# Side-chain changes in a minibinder against an actinomycete polyketide cyclase/dehydrase

Target, a polyketide cyclase/dehydrase from Actinomycetes: MDKPDASGSIDVDAPADLVYRLVSDLPGMADLATEYSGGRWLNADGPRVGARFRGTNKRGVRFWSTVSTVTNAEPGKFAFEVRSLGLAVSRWQYDIEPNAEGCRVTESTWDRRPGWFRPVTVLATGVRDRVQENQRNIEATLARLKQAAEATKAADAAERP

Starting minibinder, 87 residues: HILNEKQVERKNQIVAKRVAERLGEKAGEDLLKTMRFAFSQWAKDNGSSVIEKDTFLDITKKFLFALFDSKGIDAEEFIEDVLKELQ

The site on the target comprised a largely nonpolar helical surface (G115, W116, P119, V120, L123 and A124), strand residues R62, F63 and L87, and loop residues V61 and L85. The binder faced it with helices 2 and 3.

All structures and outcomes here were computed, and none was measured in an experiment. Each mutant was built on and compared with the template, the best design up to that point.

## K62Y and D69L

In binder helix 3, K62 hydrogen-bonded to the backbone of target L85 and lay against target L85 and L87, while D69 grazed target F63. Changing them to tyrosine and leucine ranked worse, and the start remained the template. The mutant could not be placed reliably on the target. Loss of the lysine's hydrogen bond is a plausible cause, although the two changes were not separated.

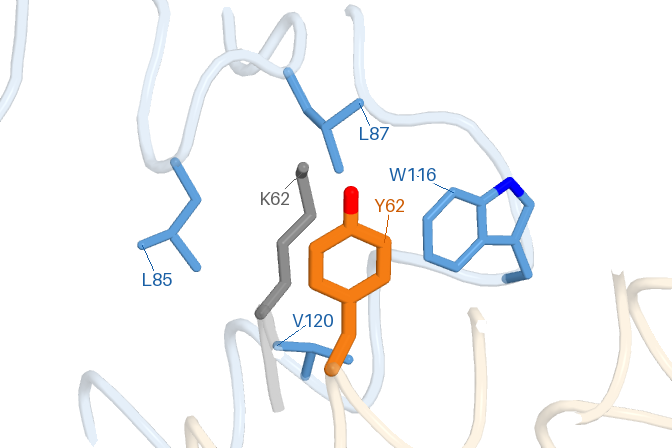
K62Y, with the old side chain in gray, the new one in orange, and target L85, L87, W116 and V120 in blue. Throughout, dashed lines are the polar contacts of just the one model drawn; the text counts only contacts that most of the models share.

## L31F

Binder L31, in helix 2, made only glancing contact with target L123. The predicted effect of phenylalanine was negative, so leucine stayed. No dependable complex emerged, leaving the cause uncertain; the larger ring may have disturbed the binder's own packing.

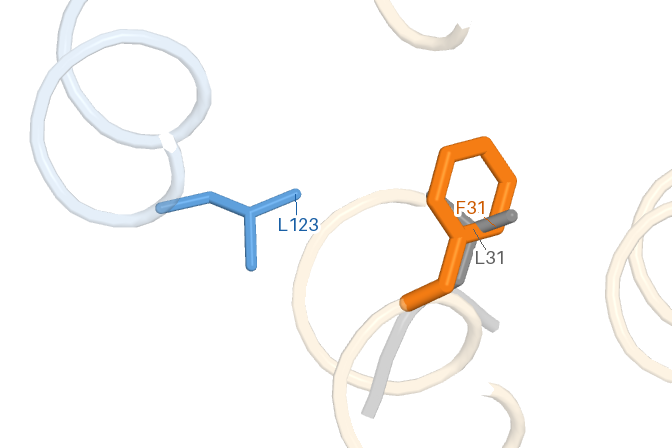
L31F beside target L123.

## A38M and W42M

Two helix 2 residues of the binder became methionine: A38, which rested on target P119, and W42, which rested on target W116. The pair was expected to hurt and was dropped. The binder's placement became uncertain. Crowding at position 38 or loss of aromatic packing at 42 could each have been responsible.

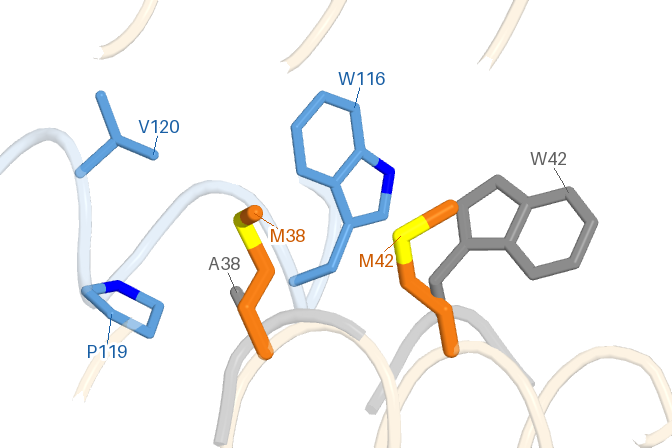
A38M and W42M laid onto the template's pose, with target W116, P119 and V120.

## A66Y

Binder A66, in helix 3, lightly brushed target L85, V120 and A124. With tyrosine there, the design ranked worse and was set aside. It gave no trustworthy binding arrangement, perhaps because the space among those target residues was too tight for a phenol ring.

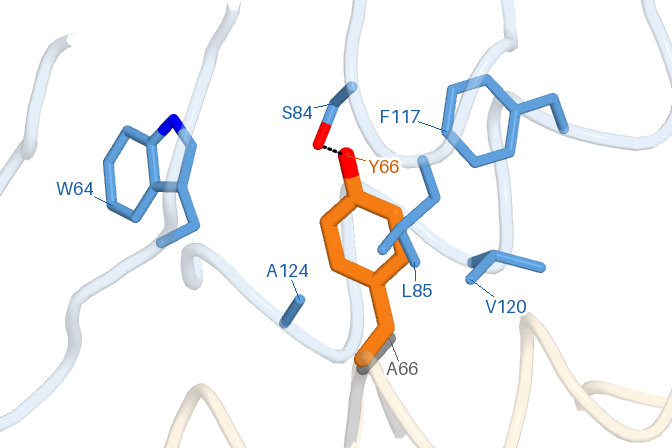
A66Y among target W64, S84, L85, F117, V120 and A124.

## Q41T and I59M

Q41 in binder helix 2 lay against target G115 and W116, and I59 in helix 3 also met W116. With threonine and methionine in their places, the modelled interaction got much stronger, and this mutant became the template.

Both new residues kept the same partners. Elsewhere, binder T34 gained target V120 and L123, and binder F63 reached target W116, while binder D45 lost its hydrogen bonds to the backbone of target G115 and W116. Flexible methionine may have let the helices settle more snugly on the nonpolar surface, but neither change was tested alone.

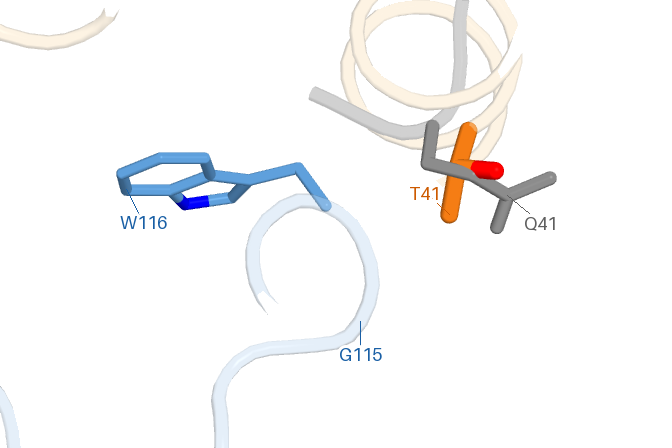
Q41T next to target G115 and W116.

## D45A and F63E

Binder D45, in helix 2, now only skimmed target G115, whereas binder F63, in helix 3, pressed against target W116 and V120. Alanine and glutamate at these positions were predicted to be severely damaging and were not kept. No reliable pose was obtained. The likelier culprit was glutamate, since burying a carboxylate against nonpolar side chains strips away its water without compensation.

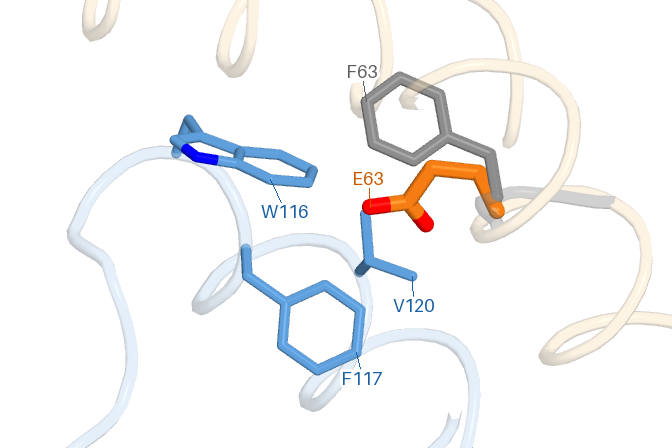
F63E superimposed on the template's pose, with target W116, F117 and V120.

## T41Q and F65Q

Binder T41, touching target G115 and W116, went back to glutamine. Binder F65 in helix 3, in marginal contact with target L85, also became glutamine. The mutant ranked better and took over as the template.

Q41 kept both partners, Q65 settled against target L85, and binder K62 gained contact with target W116. Glutamine may suit a partly exposed position 65, offering methylenes for packing and an amide for water. The individual contributions were unresolved, but threonine at 41 was evidently dispensable in this combination.

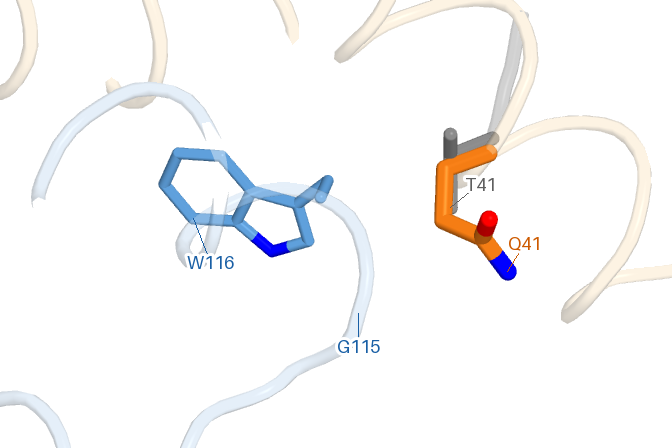
T41Q alongside target G115 and W116.

## A38S and Q41E

In this template, binder A38 sat against target W116, and Q41 against target G115 and W116. Serine and glutamate were predicted to be tolerated, with no clear gain, so the template stood. S38 kept the packing and added a hydrogen bond to the backbone of target W116, while E41 retained only G115. A gain and a loss may have cancelled, or both may have mattered little.

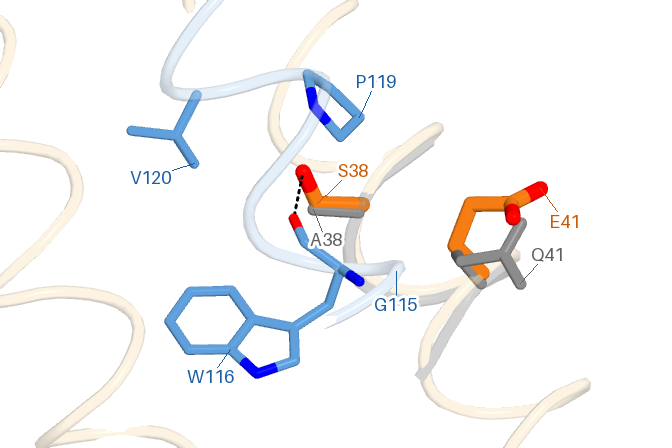
A38S and Q41E with target G115, W116, P119 and V120.

## D45E and S70F

Binder D45 lay at the fringe of target G115 and W116. Binder S70, in helix 3, touched target A124 and shared a backbone-to-backbone hydrogen bond with target F63. The glutamate and phenylalanine mutant ranked far worse and was discarded.

E45 packed against target G115 and hydrogen-bonded to its backbone, and F70 reached target R62, W64, A124 and T125. However, the bond to target F63 disappeared, as did the contacts of binder K62 with target W116 and binder L67 with target L123. The bulky ring may have levered helix 3 out of position, costing more than the new contacts repaid.

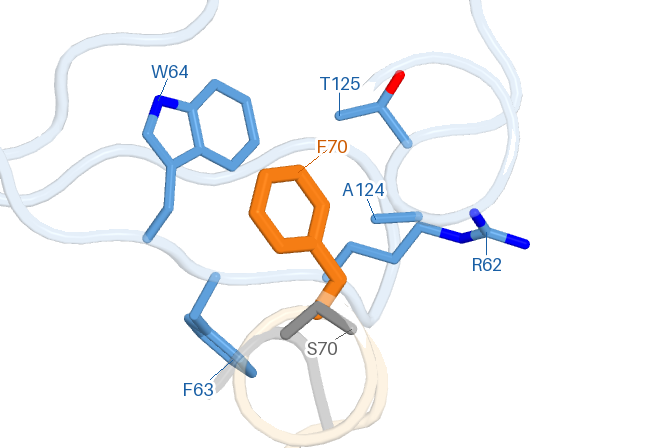
S70F among target R62, F63, W64, A124 and T125.

## M59F

Binder M59 leaned on target W116 from helix 3. With phenylalanine, the modelled interaction got weaker, and methionine was retained. F59 still met the tryptophan, but binder K62 no longer did. A rigid ring probably fitted around the indole less readily than a flexible thioether chain.

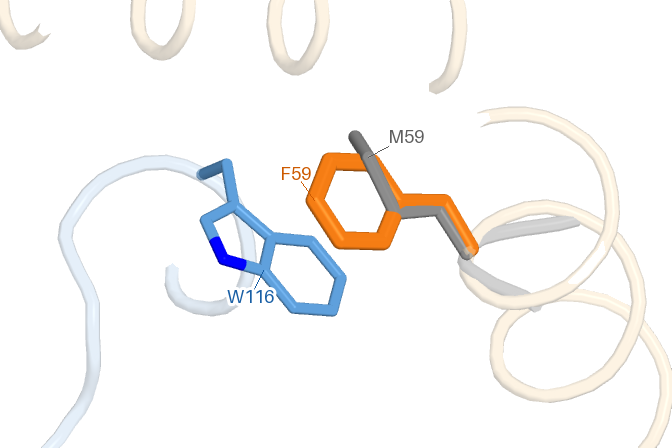
M59F against target W116.

## F37E

Binder F37, in helix 2, rested on target P119. Glutamate was predicted to be advantageous and was carried forward. E37 touched the same proline and gained no charged partner, so the contacts did not explain the improvement. Possibly a polar side chain was better suited to a partly exposed position.

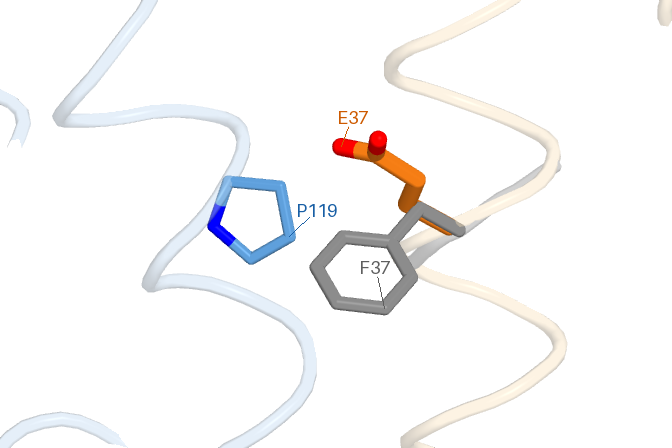
F37E beside target P119.

## D30E and D74P

Binder D30, in helix 2, just reached target L123, and the binder's loop residue D74 had no consistent target contact. Glutamate and proline at these positions ranked about level with the template, which was kept. E30 still only grazed L123, and P74 found no steady partner. Binder S70 gained a hydrogen bond to the backbone of target A124, while binder K33 came near target R128, another positive charge. These effects may have offset each other.

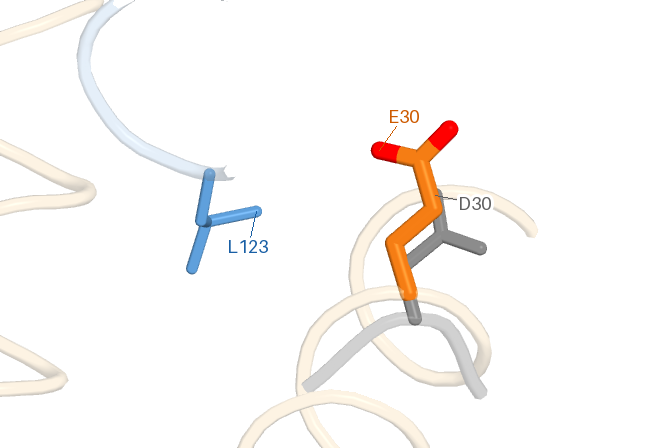
D30E near target L123.

## F63I

Binder F63 packed against target W116 and V120 from helix 3. The predicted effect of isoleucine was positive, and the mutant became the template. I63 held the same partners, so the contacts alone gave no reason. A compact, branched side chain may have fitted better while preserving the nonpolar character that glutamate had removed.

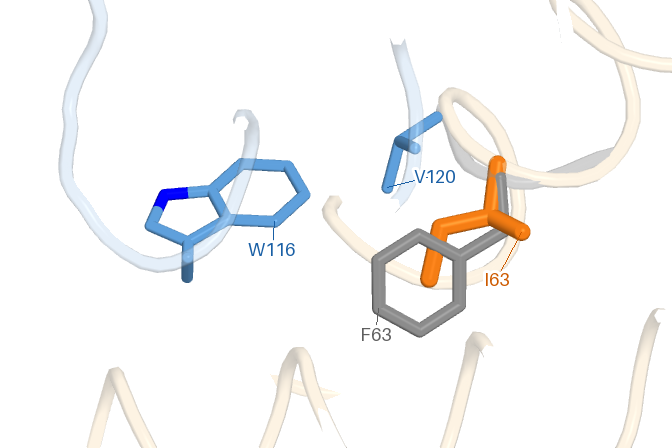
F63I facing target W116 and V120.

## A38E

The methyl group of binder A38 lay against target W116. Glutamate was expected to hurt badly, and alanine stayed. The mutant had no convincing docked arrangement, probably because it forced both extra length and a charge into a tight, nonpolar spot.

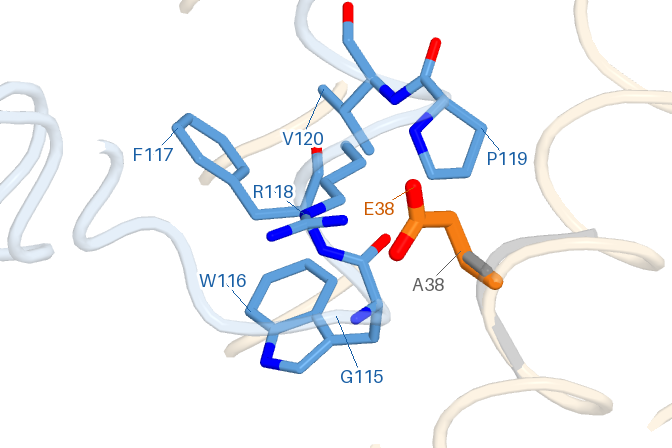
A38E laid onto the template's pose, with target G115, W116, F117, R118, P119 and V120.

## E37H

Binder E37 touched target P119. Histidine was predicted to be neutral, and the template kept glutamate. H37 maintained the proline contact. This suggested that the earlier gain at this position came from replacing phenylalanine with something more polar, and did not require a negative charge.

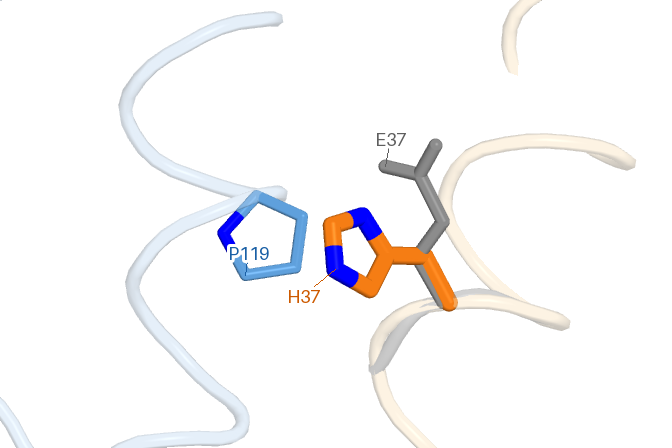
E37H next to target P119.

## A38I

Binder A38, still in contact with target W116, was changed to isoleucine. The mutant ranked worse and was not adopted. I38 touched target W116, P119 and V120, and binder D45 regained its hydrogen bonds to the backbone of target G115 and W116. Binder T34, however, lost target P119, V120 and L123. The larger side chain seemed to act as a wedge, lifting the preceding turn of helix 2 off the target.

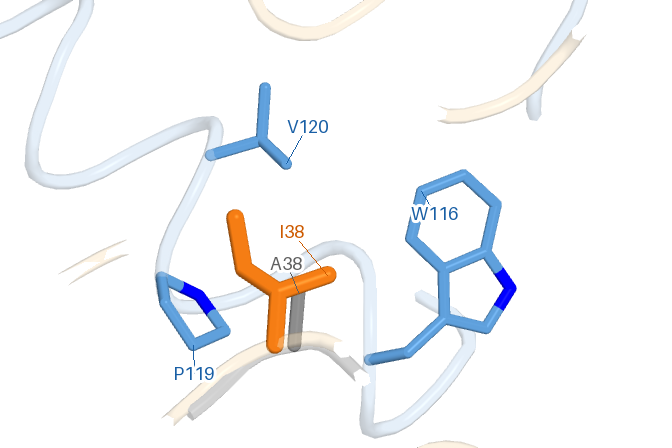
A38I with target W116, P119 and V120.

## The best design and what the predictions favor

The best design was the template obtained with F63I: HILNEKQVERKNQIVAKRVAERLGEKAGEDLLKTMREAFSQWAKDNGSSVIEKDTFLDMTKKILQALFDSKGIDAEEFIEDVLKELQ

It differed from the start by F37E, I59M, F63I and F65Q, ranked far better, and had a confidently predicted interface.

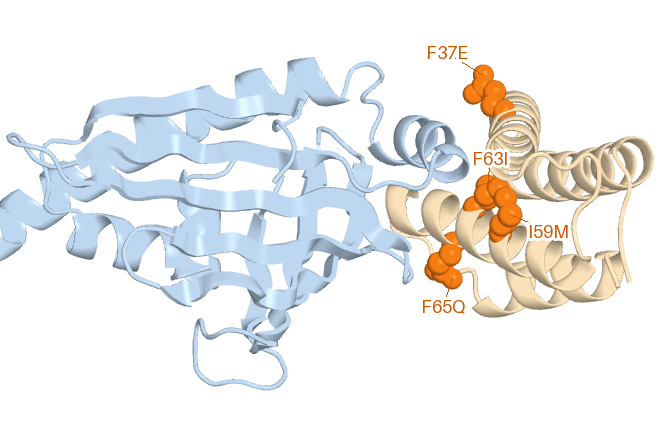
The final complex, with the target in pale blue, the binder in pale orange, and side chains that differ from the start as orange spheres.

The predictions favor a binder that surrounds target W116, here with A38, Q41, W42, M59, K62 and I63. The neighbouring nonpolar surface is covered by binder T34 on target P119, V120 and L123, binder I63 on V120, and binder L67 on L123. Helix 3 also makes hydrogen bonds to the target's backbone, from binder K62 to target L85 and from the backbone of binder S70 to target F63.

On the binder, the preferred side chains are small at 38, flexible and nonpolar at 59, and compact and nonpolar at 63. Polar residues suit position 37 and probably 65, while 41 appears permissive. The predictions disfavor bulk or charge at 38 and the aromatic rings tried at 31, 59 and 66. Paired changes also argue, less directly, against a charge at 63, a ring at 70, and replacing W42 or K62. Extra contacts or hydrogen bonds are not expected to help when they displace the existing packing along the target's helical surface.